Nanobody mutations against a DUF952-domain protein

Target, a DUF952-domain-containing protein from Agaricomycetes incertae sedis: MTSLLSVSLRLVARTAHWQSRYSIVPAAKKTLYSKVMATPSVLPNYVYKILPNTSVYQGTPIPVPADWPFPQTEVDAKDGFVHMSTAAQLEGTLNRFFGTDQTVQLLKIDYARLSAFKIVKWEKASDGQLFPHLYATLDGEYVRDLNVVPKESGWGHAVKLLVEQGWIELDE

Starting nanobody, numbered sequentially rather than by an antibody scheme: QLQLVESGGGLVQAGGSLRLSCTASGSTDLMGWFRQGPGKEREFVAYILLSSGKTYYADSVKGRFTISRDNAKNTLYLQMNSLKSEDTAVYYCAAGTKSGGGIWVWGKGTRVTVSS

Co-folded model of the target and the binder:
């Protein structure tokens, strides 16, 4: 017991000293962090794109042609990537960014196919969650389906209905 | 960078025809026409997908309007036949490219007035 305790104390002391030195080198931390791409422990089958129900998107053909080049939203153009959500992230994103919208469009996107051919990064938001960001153009080849979704009694209810219908597929 | 210039708007009697033009300053992959009538929100009229030449129309204009493109002139057209008073609007050309992330660029618009 005593020898194990003395070893643990030495390791804790060196680790604390080492971490203190590293905390004053922000550029090195940023470089190391940018080289390690975070990923969720369970990769989803589908990710979802929320589009405003504006005239540009109301003209999208259904069924969506494989070569359809989805116009970039203003937010995506400003940020330099396509914002997407997992099934679990949809309600929160809708409430935060689409609270005044009465209708949105949802794109159901095949994550395995998309990530095999385009760069998808999982990046941490301010709340600590990892969100999927597409660093490429989005076209219809990766879009499984498009749904025009009214808010009606709230985004929570709207998402719940789509889950019950099997259109939104929850991940384990 | 990409710029769009519309022309061809004017006053026309119901049942008449008009052709709108839109010249693009650069390469495009998807082009379309939109319109905004008095007291209304902007609405979709027609799309042309340049990779395939496929065209798509709002139900309200199917069979009366034809979207087309002259690739050599980099010019989009909207042929409007059998015009109705409901077609009175400012008509906007819009375009985007796959390489630009589907960036959507708008023209300034051209006014069409259909008199009864």
């Amino acid at each position: 017991m005593t020898s194990l305790l003395s070893v643990s104390l030495r390791l804790v002391a060196r680790t604390a000293h080492w971490q203190s030195r590293y905390s004053i080198v922000p550029a090195a931390k940023k470089t190391l962090y940018s080289k390690v791409m975070a990923t969720p422990s369970v990769l989803p089958n589908y990710v979802y794109k929320i589009l405003p129900n504006t005239s540009v998107y109301q003209g999208t053909p259904i069924p969506v042609p494989a070569d359809w080049p989805f116009p970039q939203t203003e937010v995506d153009a400003k940020d330099g990537f396509v914002h997407m959500s997992t099934a679990a992230q949809l309600e929160g994103t809708l409430n935060r960014f689409f609270g005044t919208d009465q209708t949105v469009q949802l794109l159901k996107i095949d994550y395995a196919r998309l990530s095999a051919f385009k760069i998808v990064k999982w990046e941490k938001a301010s709340d600590g969650q990892l969100f999927p960001h597409l660093y490429a153009t989005l076209d219809g080849e990766y879009v499984r389906d498009l749904n025009v979704v009214p808010k009606e009694s709230g985004w929570g209810h709207a998402v719940k209905l789509l889950v019950e219908q099997g259109w939104i597929e929850l991940d384990e | 960078q990409l710029q769009l210039v519309e022309s061809g708007g004017g006053l026309v009697q119901a049942g008449g025809s008009l052709r709108l033009s839109c010249t693009a300053s650069g390469s495009t992959d998807l082009m379309g026409w939109f319109r905004q009538g008095p007291g209304k929100e902007r609405e979709f009229v027609a799309y042309i997908l340049l990779s395939s030449g496929k065209t798509y129309y709002a139900d309200s204009v199917k069979g009366r309007f034809t979207i087309s493109r002259d690739n050599a002139k980099n010019t989009l057209y909207l042929q409007m036949n059998s015009l109705k008073s409901e077609d009175t609007a400012v008509y906007y050309c819009a375009a985007g490219t796959k390489s630009g992330g589907g960036i959507w660029v708008w023209g300034k618009g051209t006014r069409v007035t259909v008199s009864s």

All structures and binding changes below were computed predictions, and none was measured.

Round 1 made p.Gly102Trp in the starting design, where the glycine shared a backbone hydrogen bond with target Gln72. When the mutation was introduced, the predicted complex was far weaker. No reliable pose emerged. The bulky indole may not have fitted here, or the binder loop may have needed glycine's flexibility in this sequence context.

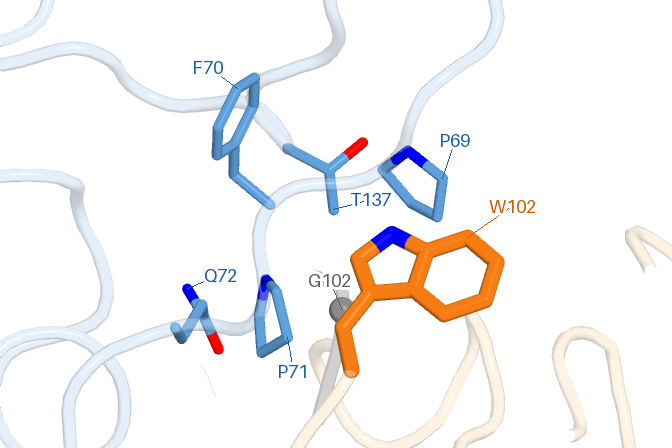
Binder p.Gly102Trp beside target Pro69, Pro71, Gln72 and Thr137, with the old residue gray, the new one orange and the target blue. Only one of the repeated predictions is pictured each time, with dashes for its possible hydrogen bonds; the discussion ignores those that don't recur across predictions.

Round 2 tested p.Leu49Glu, replacing a leucine that rested against target Asp67 and Pro69. Following this mutation, predicted binding was sharply reduced, and the nanobody could not be placed with confidence. The glutamate probably gave up a nonpolar contact while bringing a negative charge next to the target's aspartate.

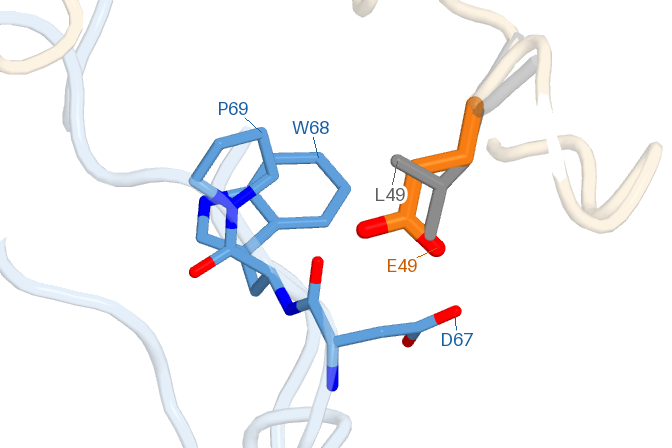
Binder p.Leu49Glu overlaid on the earlier pose, with target Asp67, Trp68 and Pro69.

Round 3 combined p.Tyr47Ile, p.Lys98Phe and p.Trp104Ser. The tyrosine had hydrogen-bonded to the backbone of target Val56 and touched target Gly59 and Trp68. The lysine had met target Pro69, and the tryptophan target Val56 and Pro71. Compared with the current lead, still the starting design, this binder showed a large loss of predicted affinity. Its contacts were uncertain, but removing two aromatic rings plausibly stripped away much of the packing surface.

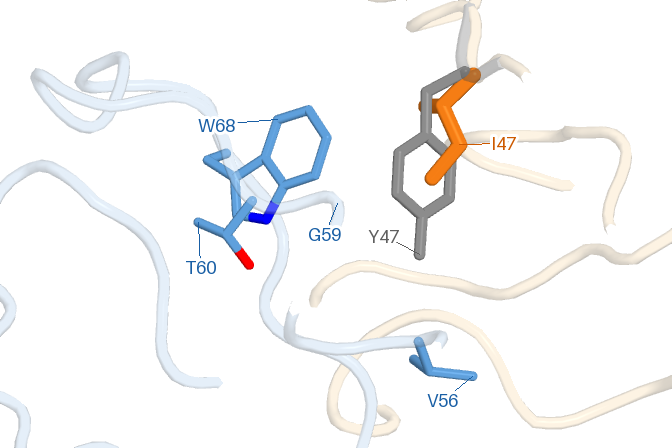
Binder p.Tyr47Ile overlaid on the earlier pose, with target Val56, Gly59 and Trp68.

Round 4 joined p.Tyr47Ile to p.Gly101Leu and p.Trp104Phe. Both original aromatics had contacted target Val56, while the glycine had grazed target Gln72 and Thr137. For predicted binding, the set was strongly detrimental. No dependable pose was found. Isoleucine could not supply the tyrosine's hydrogen bond, a possible cause, though no mutation was isolated.

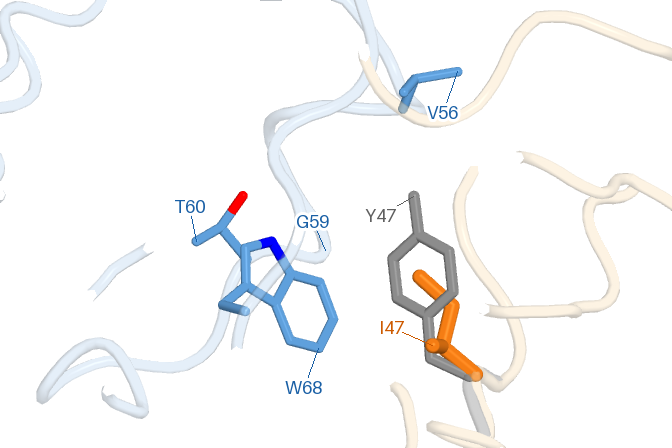
Target Val56, Gly59, Thr60 and Trp68 around binder p.Tyr47Ile, set on the earlier pose.

Round 5 made p.Leu30Thr at a leucine lying against target Trp68 and Pro69. Computed against the current lead, the outcome was strongly negative for binding. The pose moved, and the threonine kept only the proline contact. Binder Tyr56 replaced Ser51 in hydrogen-bonding to target Asp67, while binder Tyr47 and Lys98 lost target Gly59 and Pro69, respectively. Threonine was probably too short and polar to stand in for leucine.

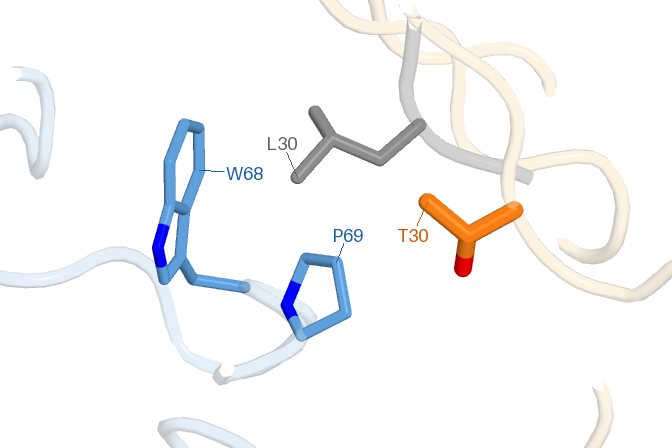
Binder p.Leu30Thr beside target Trp68 and Pro69.

Round 6 introduced p.Tyr47Phe, p.Tyr56Arg and p.Ile103Val. Binder Tyr47 had bonded to target Val56, binder Tyr56 had leaned on target Pro61 and Trp68, and the isoleucine had brushed target Gln72. With these mutations, the modelled complex was much weaker. Its geometry was unresolved. Losing a bonding hydroxyl or putting a charge against nonpolar rings could each have contributed.

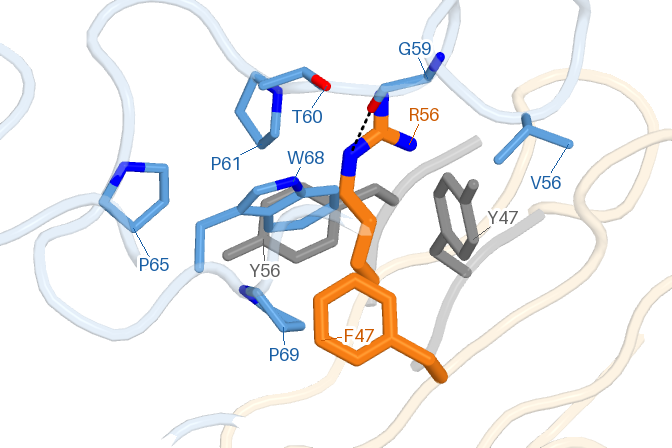
Binder p.Tyr56Arg and p.Tyr47Phe near target Val56, Gly59, Pro61 and Trp68.

Round 7 combined p.Ser51Lys, p.Gly102Tyr and p.Trp104Phe. The serine had hydrogen-bonded to target Asp67, the glycine backbone had bonded to target Gln72, and the tryptophan had covered target Val56 and Pro71. Following these mutations, predicted binding was enhanced, and the variant became the current lead.

Binder Tyr102 packed against target Pro69, Pro71 and Thr137, the phenylalanine kept target Val56, and the new lysine found no stable partner. Binder Lys54 gained a salt bridge to target Asp67, binder Gly101 took over the backbone bond to target Gln72, and binder Leu49 reached target Trp68. Binder Leu30 and Lys98 lost target Trp68 and Pro69, respectively. Aromatic rings tend to pack well on prolines, which may have helped, but this round alone could not apportion credit.

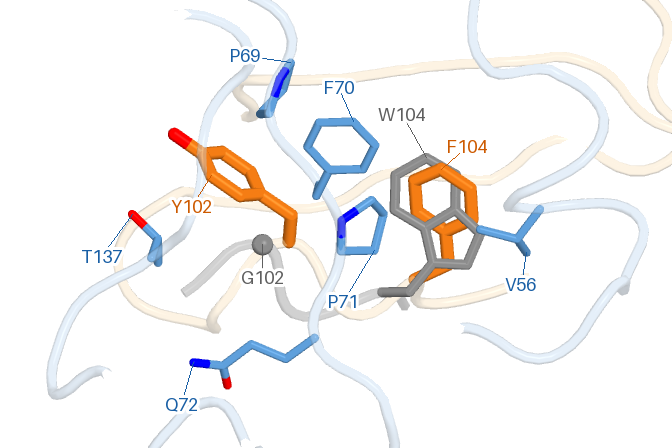
Binder p.Gly102Tyr and p.Trp104Phe near target Val56, Pro69, Pro71, Gln72 and Thr137.

Round 8 added p.Tyr47Asn, p.Tyr102Gln and p.Ile103Tyr to that lead. The first tyrosine had engaged target Val56, Gly59 and Trp68, the second target Pro69, Pro71 and Thr137, and the isoleucine target Gln72 and Ala77. Relative to the current lead, this binder showed a steep drop in predicted affinity. It had no convincing pose, perhaps because two polar amides could not replace the rings' packing.

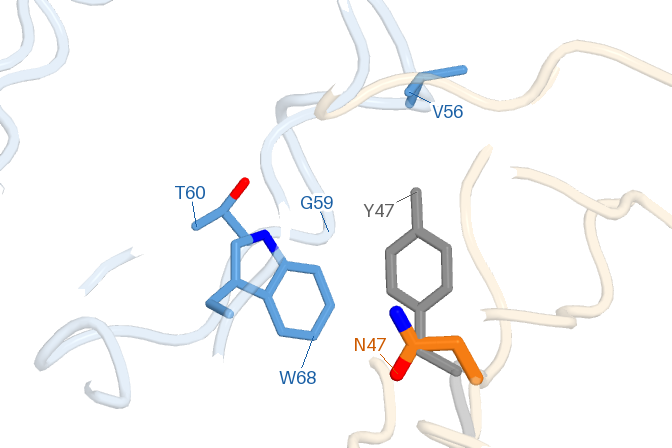
Binder p.Tyr47Asn overlaid on the earlier pose, with target Val56, Gly59 and Trp68.

Round 9 tested p.Tyr56Leu, p.Lys98Leu and p.Ile103Tyr. The original tyrosine had contacted target Pro61, Pro65 and Trp68, the lysine had just reached target Thr137, and the isoleucine had met target Gln72 and Ala77. As far as predicted binding went, the combination was highly detrimental. New contacts could not be assigned. Losing a ring at binder position 56 or crowding position 103 might have been responsible.

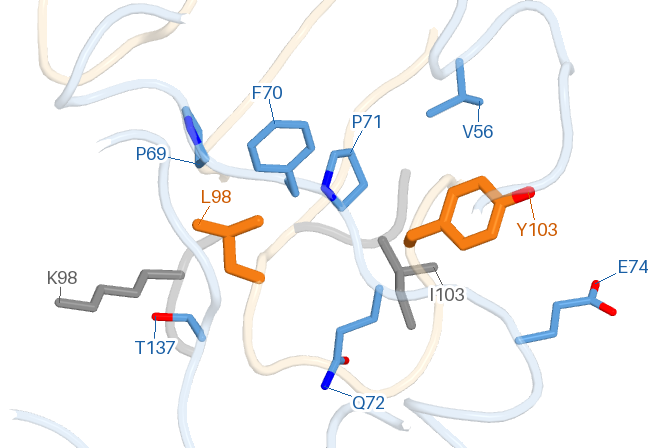
Binder p.Ile103Tyr and p.Lys98Leu near target Pro69, Gln72, Glu74 and Thr137.

Round 10 made p.Lys54Ser, p.Thr97Ser and p.Phe104Glu. The lysine had paired with target Asp67, the threonine had lacked a consistent contact, and the phenylalanine had sat on target Val56. The computed outcome against the current lead was strongly negative for binding. No trustworthy pose remained, plausibly because a salt bridge was removed and a carboxylate was aimed at a hydrophobic valine.

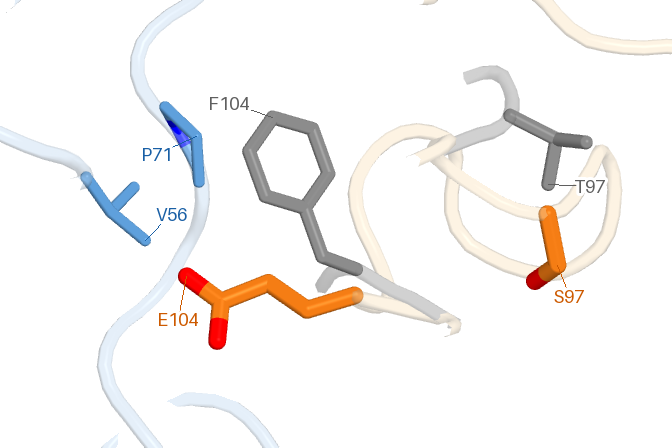
Binder p.Phe104Glu and p.Thr97Ser set on the earlier pose, with target Val56 and Pro71.

Round 11 tested p.Leu30Gln, where the leucine now touched only target Pro69. When it was introduced, the predicted complex was far weaker. The binder's placement became uncertain. As with threonine earlier, a polar side chain seemed poorly suited to the proline's hydrocarbon ring.

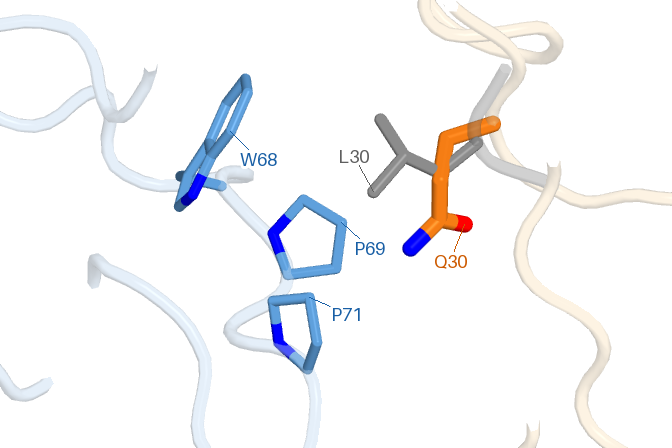
Binder p.Leu30Gln overlaid on the earlier pose, with target Trp68, Pro69 and Pro71.

Round 12 made the reversion p.Tyr102Gly, at the ring lying against target Pro69, Pro71 and Thr137. Following this mutation, predicted binding was reduced. In a shifted pose, the glycine backbone hydrogen-bonded to target Gln72. Binder Met31, Arg42 and Glu43 gained contacts, but binder Phe34 and Phe44 lost contacts, and binder Tyr47 lost its bond to target Val56. This single change suggested that the tyrosine at position 102 helped hold the current lead in place.

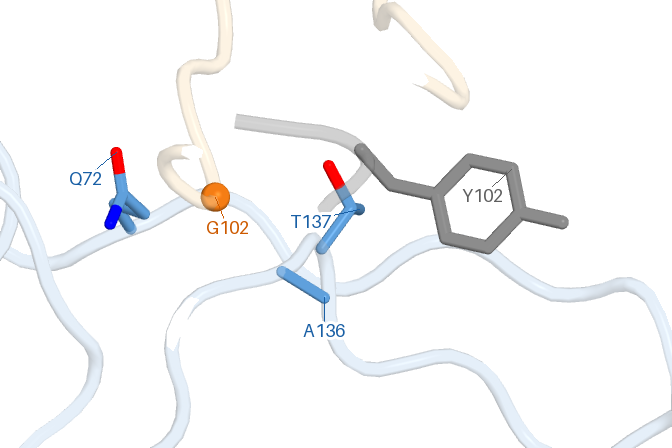
Binder p.Tyr102Gly near target Gln72, Ala136 and Thr137, with the old binder overlaid on the new pose.

Round 13 introduced p.Leu30Phe, again replacing the leucine on target Pro69. In comparison to the current lead, the binder showed a loss of predicted affinity. The phenylalanine touched target Pro69 and Thr137, but the pose changed. Binder Phe34 traded target Ser55 for Pro71, binder Glu41 reached target Thr54 and Ser55, and binder Tyr47 lost its hydrogen bond and its contact with target Gly59. Shape apparently mattered here as well as hydrophobicity.

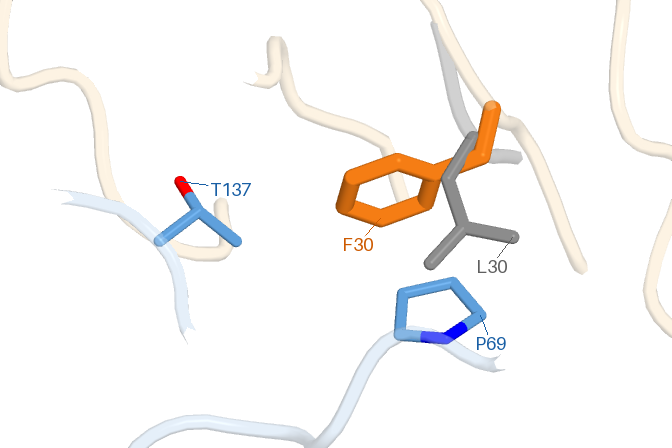
Binder p.Leu30Phe near target Pro69 and Thr137, with the old binder overlaid on the new pose.

Round 14 combined p.Leu49Phe, p.Ser52Gly and p.Phe104Trp. The leucine had spanned target Asp67, Trp68 and Pro69, the serine had skimmed target Asp67, and the phenylalanine had touched target Val56. For expected binding, the set was severely detrimental. No clear pose was obtained. Two larger side chains may have crowded the interface, although the starting design had accommodated tryptophan at position 104.

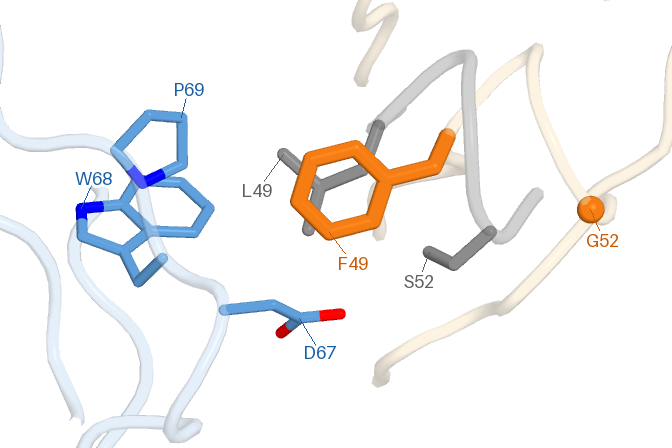
Binder p.Leu49Phe and p.Ser52Gly beside target Asp67, Trp68 and Pro69.

Round 15 tested p.Leu49Asn, p.Tyr56Phe and p.Tyr102Phe. The leucine had lain along target Asp67 to Pro69, the first tyrosine on target Pro61, Pro65 and Trp68, and the second on target Pro69, Pro71 and Thr137. Computed against the current lead, the result was heavily negative for binding. The binder could not be positioned reliably. The polar asparagine was a plausible cause, but the two missing hydroxyls could not be excluded.

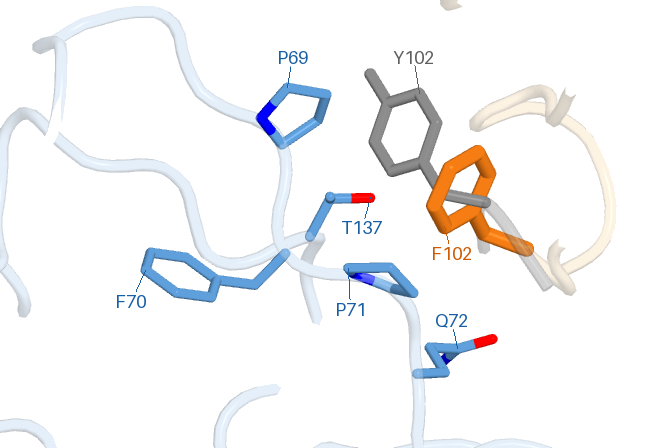
Binder p.Tyr102Phe beside target Pro69, Pro71, Gln72 and Thr137.

Round 16 made p.Tyr47Trp, p.Leu49Glu and p.Ile103Ser. The tyrosine had bonded to target Val56, the leucine had covered target Asp67 to Pro69, and the isoleucine had contacted target Gln72 and Ala77. With these mutations, the modelled complex was much weaker. It lacked a credible pose. The glutamate had been damaging alone in round 2, so repulsion from target Asp67 may have contributed.

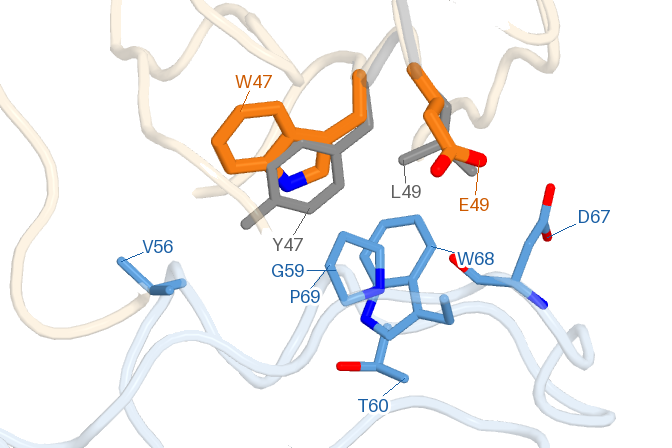
Binder p.Tyr47Trp and p.Leu49Glu set on the earlier pose, with target Val56, Gly59, Asp67 and Trp68.

Round 17 tested p.Ile103Leu at the isoleucine resting on target Gln72 and Ala77. Following this mutation, predicted binding was enhanced, and the variant became the current lead. The leucine kept both contacts and added target Glu74. Binder Tyr102 gained a backbone hydrogen bond with target Gln72, while binder Leu30 and Phe104 reached target Trp68 and Pro71, respectively. Moving the side-chain branch one carbon away from the backbone probably let the loop sit closer.

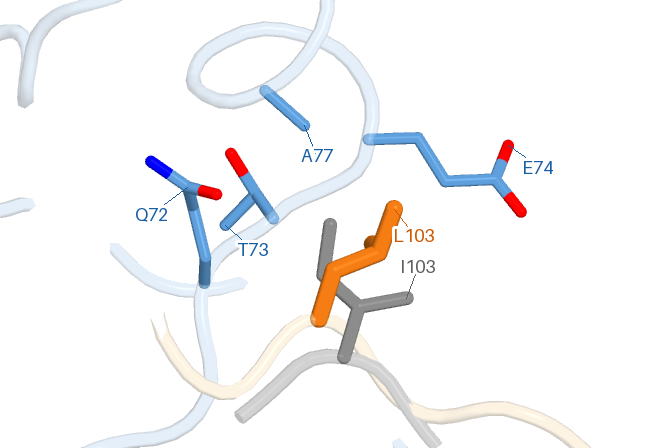
Binder p.Ile103Leu beside target Gln72, Thr73, Glu74 and Ala77.

Round 18 combined p.Leu49Asn, p.Lys98Asp and p.Gly101Gln. The leucine had contacted target Trp68 and Pro69, the lysine had grazed target Thr137, and the glycine had bonded to the backbone of target Gln72. Compared with the current lead, this binder showed a large loss of predicted affinity. Its contacts were undetermined. Lost nonpolar packing or a less flexible loop could have been the cause.

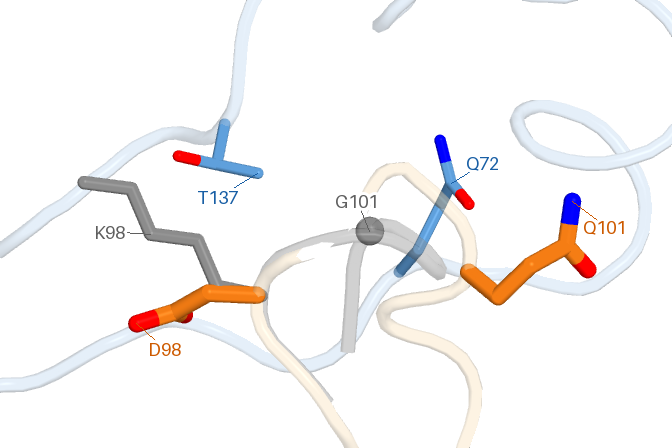
Binder p.Gly101Gln and p.Lys98Asp overlaid on the earlier pose, with target Gln72 and Thr137.

The best design overall came from round 17 and carried p.Ser51Lys, p.Gly102Tyr, p.Ile103Leu and p.Trp104Phe. It had a confidently modelled interface and was predicted to bind far better than the start.

Final sequence: QLQLVESGGGLVQAGGSLRLSCTASGSTDLMGWFRQGPGKEREFVAYILLKSGKTYYADSVKGRFTISRDNAKNTLYLQMNSLKSEDTAVYYCAAGTKSGGYLFVWGKGTRVTVSS

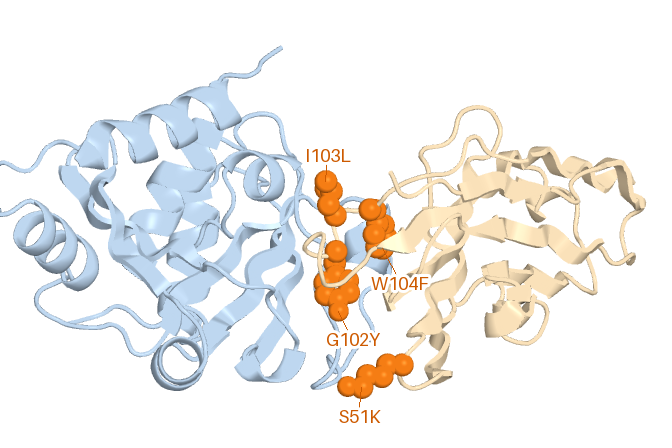
The final complex, with the target pale blue, the binder pale orange and side chains that differ from the start as orange spheres.

Overall, the predictions favored nonpolar and aromatic side chains against the target's proline-rich loop. Leucines at binder positions 30 and 49 covered target Trp68 and Pro69, while binder Tyr56 met target Pro61, Pro65 and Trp68. Binder Phe34, Phe44, Phe104 and Trp106 lined the target's helical Ser55, Val56 and Gly59, where binder Tyr47 added packing and a hydrogen bond. Binder Gly101 and Tyr102 paired their backbones with target Gln72, the tyrosine ring lay on target Pro69 and Thr137, and leucine was preferred to isoleucine at binder position 103.

The predictions disfavored threonine, glutamine or phenylalanine at binder position 30, glutamate at 49, and, at 102, tryptophan in the starting design or a later return to glycine. Every variant that replaced binder Tyr47 or Tyr56, or made position 104 polar, also fared far worse, though those mutations were only tested alongside others.